# Editing a nanobody against RWD domain-containing protein 3

The target was RWD domain-containing protein 3 from Rattus norvegicus.

Target sequence: MAEEMRQELSALAAIFCGPHEWEMLSCSETDGAVFRIHTTAEGLAGEDVPLELAFHLPAGYPSCLPGISVNSERLTRAQCVTVKEKLLGEARRLLSEPMVHELVLWTQQNLRHILSQTETESSNGTCTLPESSTVDGGLWMTLLRLDHMRARTKYVKVVEKWASELRLTGRLMFMGKMILILLQGDRSNIKEYLILQKTSKVDVDSSGKKCKEKMISVLSETKVQTEHKRFLAFEVKEYSTLEELQKEFETAGLQELFSECVLGLVK

Starting nanobody, numbered sequentially along the chain: EVQLVESGGGLVQTGGSLRLSCTASGSISDFLAMGWYRQVPGTQYELVAGIAGNGAIKYEDSVKGRFTISRDNAKNTLYLQMNSLKPEDTGMYYCAGDHISEPGKSWGQGTQVTVSS

Predicted complex (target, then binder):
């Protein structure tokens, strides 16, 4: 762990010191850090909106952008995507300096404004999905992490079914306790897939009791580039070692995605 | 997995003092931050006092000036000195910390503090 990153993490943990405000997920010297901050911000009616902000600080941070995930039980998928996109825009302005605290403060100060823009579009009877994101009509790629999978046989079938129904290709990848989903396809269909993942209750424990809320993280969302492999099917893969997983990404032209988003998850 | 074990709770009269201790099974220098939390019945846990790896300290307003958090890295122990105790300080007190290498916050089992009037 770089000393500067450790100092930022320690400061964040001290700032977000409520019992459930800070959660370290993984940390290594080569892969960086993944963590969550739970906070609240003012909504449209002045109410408190709970926010879960997940960050991936890769080894090159803050010279490169952090990975960001935004979730809230009080926001729609479109609203969370909009908040994430605004956060990434702000992160670009803050490059070269530790920025996570500033990003959290910015979110707290600007959520109401962001929501009012989305609410205006909804009031007009139009879905709030940004049409500018579909202008290229290109193929998109998204990497997801799941924190667990208790009913594996059933859940794998559901994951494959959803991918097929939404015309998405890619991989469900297992390596030890790490569970990754790589999706390629139309961006709007990827967004719908995320909604299914976040809202479905298919992964219950063996007793039938409702599990803790499943944490799913979007590690990356990018346009598919020329050097990236085009997956022709959605397949389930299991890897015995990190080297096998890394070779899969390298063969697919995704070595940068692996370095930025996957290595930080290895324990 | 790092274990945290609290001790030092008990029954005390209003105006009295208690010292809570939290001993870690591993090095507490590997925590990004540590703190004492208490559970108000029917609500979530609230922070009482916290200390970061760099030594920065934070107190809840209601205990400021009465409670002192400290740690001894050589003994792997976090302390909470509680002075001028009030009946409203009654509750279950937990030691917790954010270990850099482990997912989630590490929690102790708690120690009961009861302040009688």
């Amino acid at each position: 762990m770089a000393e500067e990153m450790r100092q930022e993490l320690s400061a964040l943990a001290a700032i977000f010191c409520g019992p459930h405000e800070w959660e370290m997920l993984s940390c290594s010297e080569t892969d960086g850090a993944v963590f969550r901050i739970h906070t609240t911000a003012e909504g449209l009616a002045g109410e408190d909106v709970p926010l879960e902000l997940a960050f991936h600080l890769p080894a090159g941070y803050p010279s490169c952008l952090p990975g960001i995930s935004v979730n809230s039980e009080r926001l729609t998928r479109a609203q969370c995507v909009t908040v994430k996109e605004k956060l990434l825009g702000e992160a670009r302005r803050l490059l070269s300096e530790p920025m996570v605290h500033e990003l959290v403060l910015w979110t707290q100060q600007n959520l109401r404004h962001i929501l009012s823009q989305t609410e205006t579009e909804s009031s007009n009877g139009t879905c709030t999905l940004p049409e500018s994101s579909t202008v290229d009509g290109g193929l998109w790629m998204t990497l997801l992490r799941l924190d667990h999978m208790r009913a594996r046989t059933k859940y794998v079938k559901v994951v494959e079914k959803w991918a097929s129904e939404l015309r998405l290709t890619g991989r469900l990848m297992f390596m030890g306790k790490m569970i990754l989903i790589l999706l390629q396809g139309d961006r709007s269909n990827i967004k719908e897939y995320l909604i299914l993942q976040k809202t479905s209750k298919v992964d219950v424990d063996s007793s039938g009791k409702k599990c803790k809320e499943k944490m799913i993280s979007v590690l990356s969302e990018t346009k598919v580039q020329t050097e990236h492999k085009r997956f022709l099917a959605f397949e389930v893969k299991e890897y015995s070692t990190l080297e096998e997983l890394q070779k899969e990404f390298e063969t697919a032209g995704l070595q940068e995605l692996f370095s930025e988003c996957v290595l930080g998850l290895v324990k | 997995e790092v274990q945290l074990v609290e001790s030092g709770g008990g029954l005390v009269q209003t105006g009295g003092s208690l010292r809570l201790s939290c001993t870690a099974s591993g090095s507490i220098s590997d925590f990004l931050a540590m703190g004492w939390y208490r559970q108000v019945p029917g609500t979530q846990y609230e922070l009482v006092a916290g200390i970061a790896g760099n030594g920065a300290i934070k107190y809840e307003d209601s205990v400021k000036g009465r409670f002192t958090i400290s740690r001894d890295n050589a003994k792997n122990t976090l302390y909470l000195q509680m002075n001028s105790l009030k009946p409203e300080d009654t509750g279950m007190y937990y030691c917790a910390g954010d270990h850099i290498s482990e997912p989630g916050k590490s929690w102790g089992q708690g120690t009961q503090v009861t302040v009688s009037s």

All structures and outcomes here were computed with a structural model and, though plausible, were never checked by experiment.

## 1. Asp98Asn + Ser101Lys

In the binder's CDR3, Asp98 lay against target Trp22, while Ser101 made no lasting contact. Predicted binding was stronger, and this variant became the parent sequence. Asn98 touched target Ala13 as well as Trp22, Lys101 stayed free, and binder Gly104 lost its backbone hydrogen bond to target Met24. A neutral amide may have suited those nonpolar neighbours better than a charge, though neither edit was tested alone.

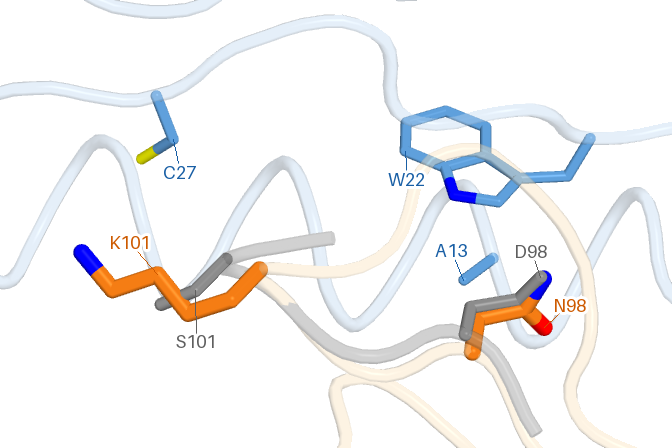
Asp98Asn + Ser101Lys with target Ala13, Trp22 and Cys27; old side chains are gray, new ones orange and target residues blue. Throughout, dashed lines are the polar contacts of just the one model drawn; the text counts only contacts that most of the models share.

## 2. Ser29Asn + Ile100Val

Ser29 in CDR1 made a backbone hydrogen bond to target Arg6, and Ile100 in CDR3 rested on target Met1 and Cys27. The pair left predicted binding much weaker. Asn29 kept the bond, but Val100 only grazed target Met1, Arg6, Met24 and Cys27, suggesting that valine was too short to fill this site.

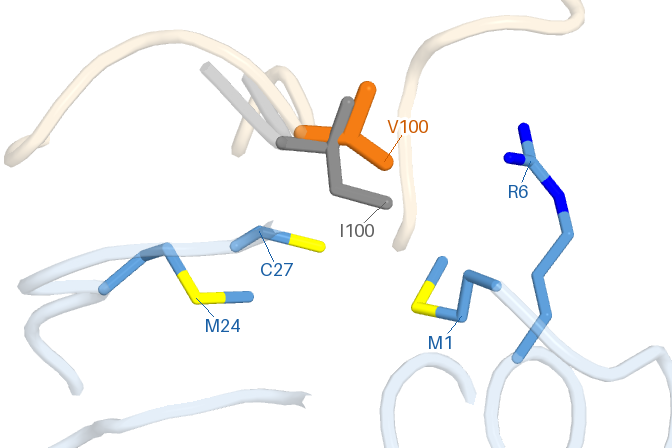
Ile100Val with target Met1, Arg6, Met24 and Cys27.

## 3. Phe31Tyr + Ile100Asn

Phe31 in CDR1 had no consistent partner, whereas Ile100 touched target Met1 and Cys27. Binding was predicted to be far weaker. The model could not place the variant reliably, so its contacts were unknown. Polar asparagine was probably a poor match for those two sulfur-containing side chains.

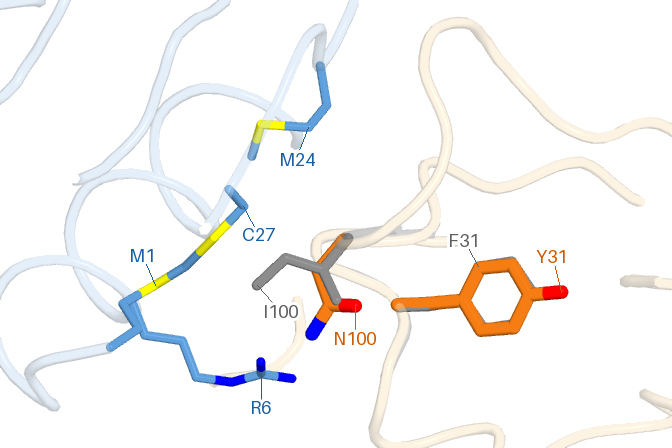
Phe31Tyr + Ile100Asn overlaid on the parent pose, with target Met1, Arg6, Met24 and Cys27.

## 4. Leu32Met + Ile100Leu

Leu32 in CDR1 nestled against target Leu9, Ser10 and Trp22, with a backbone hydrogen bond to Ser10; Ile100 met target Met1 and Cys27. Much weaker predicted binding followed, without a dependable pose. Both edits preserved hydrophobicity, so shape probably mattered at one or both positions.

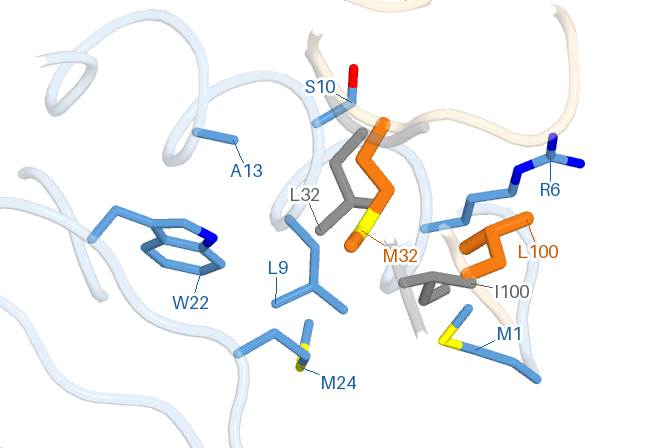
Leu32Met + Ile100Leu with target Met1, Leu9, Ser10 and Trp22.

## 5. Ser29Ala + His99Leu

Ser29 bonded through its backbone to target Arg6, and His99 in CDR3 had no persistent contact. This variant's predicted binding was far weaker, and its placement was uncertain. The parent's contacts did not explain the loss, although His99 might have supported the loop's shape.

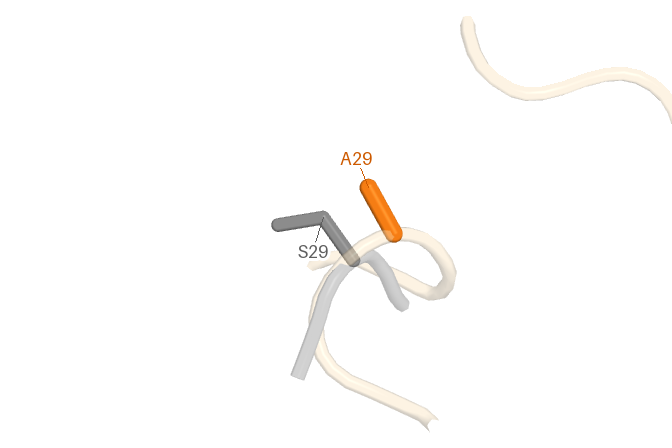
Ser29Ala, with no target residue close enough to draw.

## 6. Met34Ile + Ala56Asn

Neither Met34 in CDR1 nor Ala56 in CDR2 steadily touched the target. Predicted binding came out stronger, and both edits entered the parent sequence. The new residues made no steady contact either, so any benefit was presumably indirect, perhaps through loop positioning.

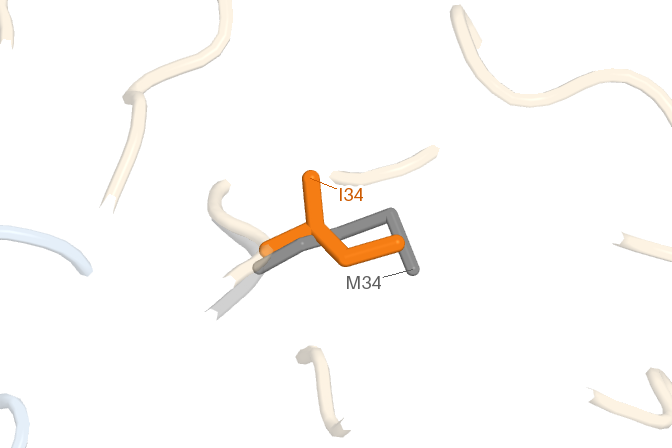
Met34Ile, with no target residue near enough to show.

## 7. Ser29Arg + Leu32Ile

Ser29 and Leu32 made backbone hydrogen bonds to target Arg6 and Ser10 respectively, and Leu32 also leaned on target Leu9, Ser10 and Trp22. The model predicted much weaker binding and settled on no clear pose. Arg29 may have repelled target Arg6, or isoleucine, which branches nearer the backbone, may have fitted poorly in leucine's place.

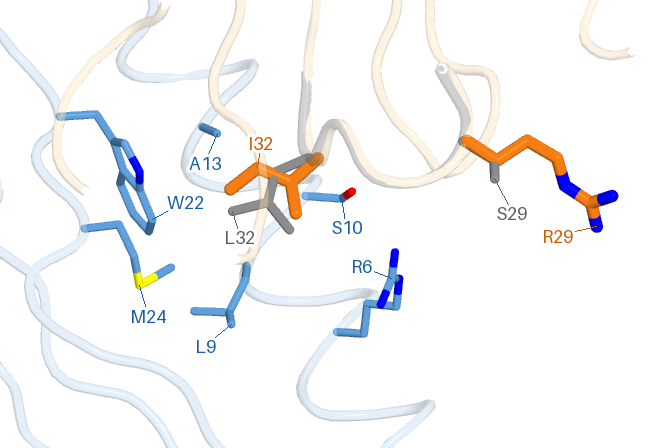
Ser29Arg + Leu32Ile overlaid on the parent pose, with target Arg6, Leu9, Ser10 and Trp22.

## 8. Lys58Asn + Ile100Trp + Lys105Arg

Lys58 in CDR2 brushed target Ala14, Ile15 and Cys17. In CDR3, Ile100 contacted target Cys27 and Lys105 lay on target Pro19. Together the edits made predicted binding far weaker. No reliable pose emerged; crowding by the bulky tryptophan was one possible cause.

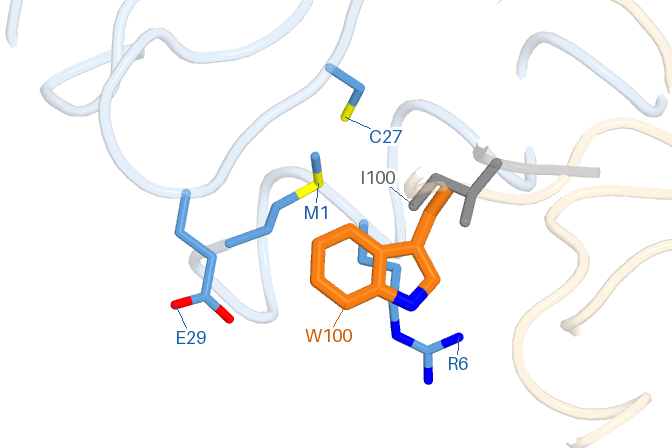
Ile100Trp with target Met1, Arg6, Cys27 and Glu29.

## 9. Phe31Leu + Gly53Ala + Ile100Phe

Phe31 lacked a stable contact, Gly53 in CDR2 made a backbone hydrogen bond to target Ser10, and Ile100 touched target Cys27. Predicted binding was again much weaker, with the pose unresolved. A ring might not have fitted at position 100, or CDR2 might have needed glycine's backbone freedom.

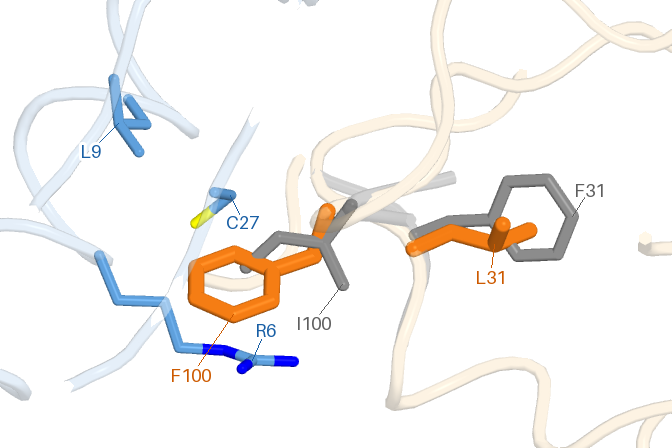
Phe31Leu + Ile100Phe overlaid on the parent pose, with target Arg6, Leu9 and Cys27.

## 10. Asp30Asn + Asn98Leu

Asp30 in CDR1 formed a salt bridge with target Arg6, and Asn98 sat against target Trp22. The result was far weaker predicted binding and no trustworthy pose. Neutral Asn30 could not form a salt bridge, a plausible cost, though Leu98 may also have contributed.

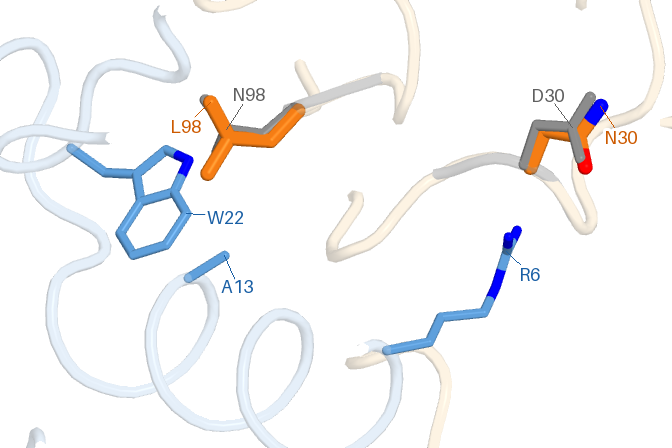
Asp30Asn + Asn98Leu overlaid on the parent pose, with target Arg6, Ala13 and Trp22.

## 11. Ser29Gln + Ile100Met

Ser29 held target Arg6 by a backbone hydrogen bond, while Ile100 rested on target Cys27. Predicted binding was much weaker than for the parent sequence. Gln29 retained the bond, but Met100 lay against Arg6 instead of Cys27. Binder Asp30 lost its salt bridge to Arg6, and binder Pro103 its backbone hydrogen bond to target Met24. The longer methionine may have disturbed both.

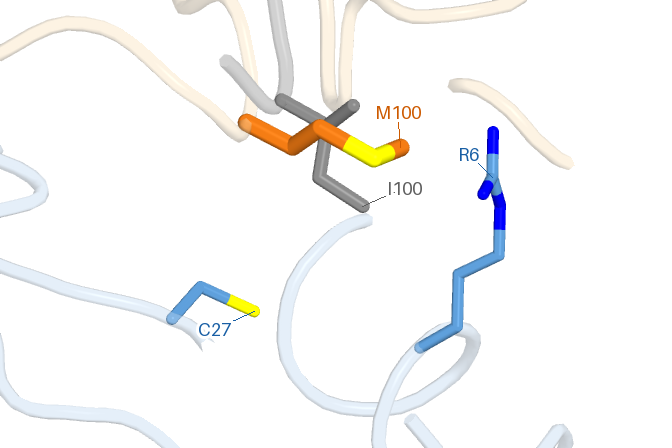
Ile100Met with target Arg6 and Cys27.

## 12. Ala33Leu + Asn54Phe

Ala33 in CDR1 touched target Ala13 and Ala14, and Asn54 in CDR2 just reached target Ser10. These edits gave stronger predicted binding and were carried forward. Leu33 added target Cys17 to its contacts, Phe54 spread along the target helix over Glu3, Arg6, Gln7 and Ser10, and binder Lys58 gained a hydrogen bond to the backbone of target Ala14. The larger hydrophobic side chains probably covered surface that had been left open.

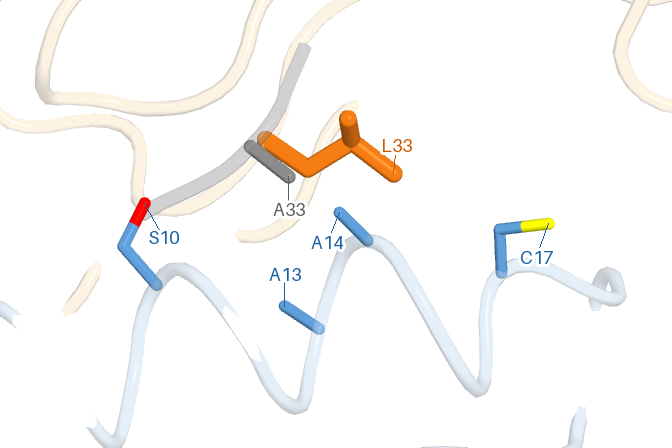
Ala33Leu with target Ser10, Ala13, Ala14 and Cys17.

## 13. Leu33Ser + Gly53Glu + Ile100Ala

Leu33 covered target Ala13, Ala14 and Cys17, the Gly53 backbone bonded to target Ser10, and Ile100 met target Met1 and Cys27. Modelled binding became far weaker, and the variant had no convincing placement. Shrinking two hydrophobic side chains likely removed packing, while glutamate added bulk and charge beside the helix.

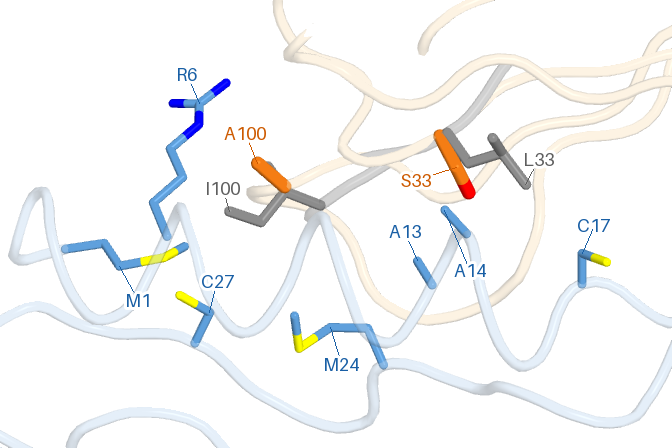
Leu33Ser + Ile100Ala with target Met1, Ala13, Ala14, Cys17 and Cys27.

## 14. Ser29Ala + Leu33Phe + Ala52Thr

Ser29 had its backbone bond to target Arg6, Leu33 lay over target Ala13, Ala14 and Cys17, and Ala52 in CDR2 skimmed target Ser10 and Ala14. Stronger binding was predicted, making this the parent sequence. All three positions kept their partners, although binder Gly53 lost its hydrogen bond to Ser10. Phe33 may have covered the nonpolar patch more fully, but the contacts did not settle the cause. Tolerance of Ala29 here pointed to His99Leu as the likelier problem in variant 5.

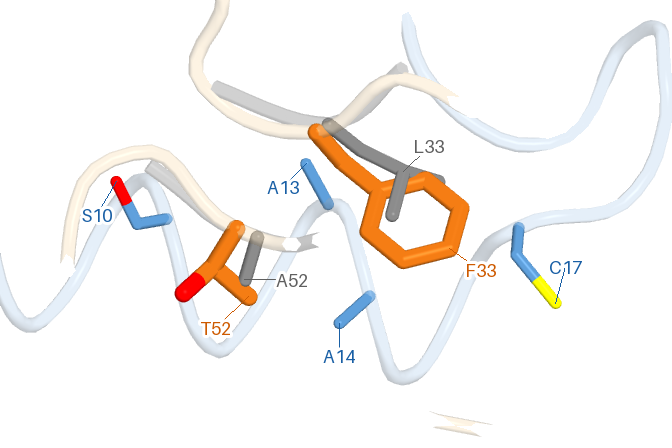
Leu33Phe + Ala52Thr with target Ser10, Ala13, Ala14 and Cys17.

## 15. Phe54Tyr + Asn98Tyr

Phe54 lay along target Glu3, Arg6, Gln7 and Ser10, and Asn98 touched target Trp22. With the two tyrosines, predicted binding was much weaker. Tyr54 kept those contacts and added a hydrogen bond to Glu3, while Tyr98 reached target Glu23 as well as Trp22. Binder Lys105 left target Pro19 and bonded to the backbone of target Gly18. The added contacts did not explain the outcome; bulk at position 98 may have strained CDR3.

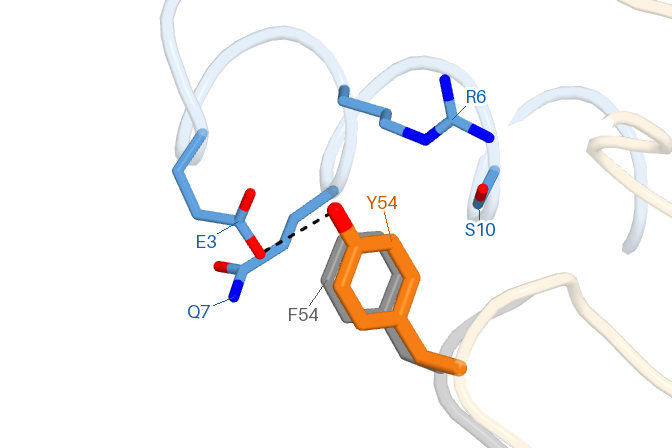
Phe54Tyr with target Glu3, Arg6, Gln7 and Ser10.

## 16. Leu32Asn + Phe54Tyr

Leu32 sat against target Leu9, Ser10 and Trp22, with its backbone bonded to Ser10, and Phe54 covered target Glu3, Arg6, Gln7 and Ser10. Predicted binding turned far weaker, leaving the pose in doubt. Asparagine probably suited the hydrophobic site poorly, but Tyr54, shared with variant 15, could also have been responsible.

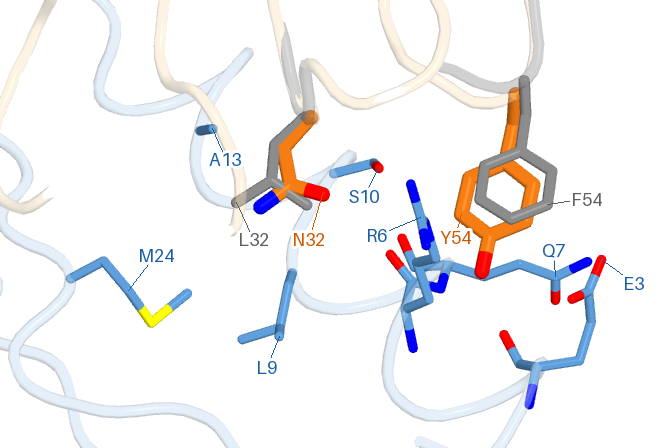
Leu32Asn + Phe54Tyr overlaid on the parent pose, with target Glu3, Arg6, Gln7, Leu9 and Ser10.

## Final design

Variant 14 was the best overall, with far stronger predicted binding than the start. It carried Ser29Ala + Ala33Phe + Met34Ile + Ala52Thr + Asn54Phe + Ala56Asn + Asp98Asn + Ser101Lys.

Final sequence: EVQLVESGGGLVQTGGSLRLSCTASGSIADFLFIGWYRQVPGTQYELVAGITGFGNIKYEDSVKGRFTISRDNAKNTLYLQMNSLKPEDTGMYYCAGNHIKEPGKSWGQGTQVTVSS

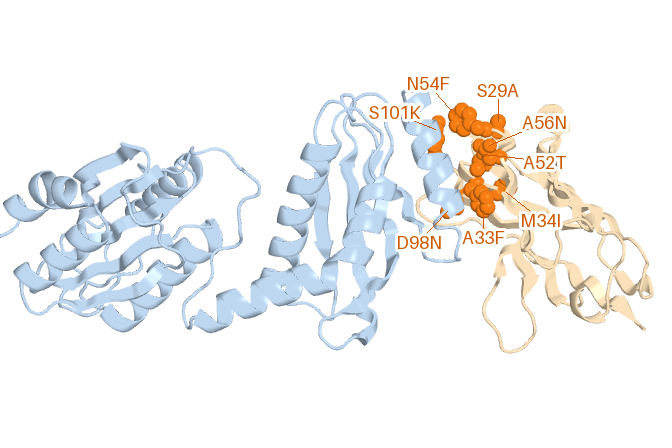
The final complex, with the target pale blue, the binder pale orange and side chains that differ from the start as orange spheres.

## What the target wanted from a binder

The predictions favored hydrophobic cover along the target's N-terminal helix: leucine at binder position 32 against Leu9 and nearby Trp22, a large nonpolar residue at 33 over Ala13, Ala14 and Cys17, and phenylalanine at 54 along Glu3, Arg6, Gln7 and Ser10. In CDR3 they favored small, neutral asparagine at 98 beside target Trp22 and isoleucine at 100 against target Met1, Arg6 and Cys27.

Around this core, binder Asp30 and the backbone at position 29 held target Arg6. Binder Tyr37, Lys58, Pro103 and Lys105 made hydrogen bonds to the target backbone, and Lys105 and Trp107 rested on target Pro19.

Because edits always came in groups, the warnings were inferences. Every variant that replaced Ile100 or Leu32, even conservatively, had much weaker predicted binding. The predictions also argued against removing the charge at 30, placing serine at 33 or tyrosine at 54, putting leucine or tyrosine at 98, and replacing Phe31, Gly53 or His99.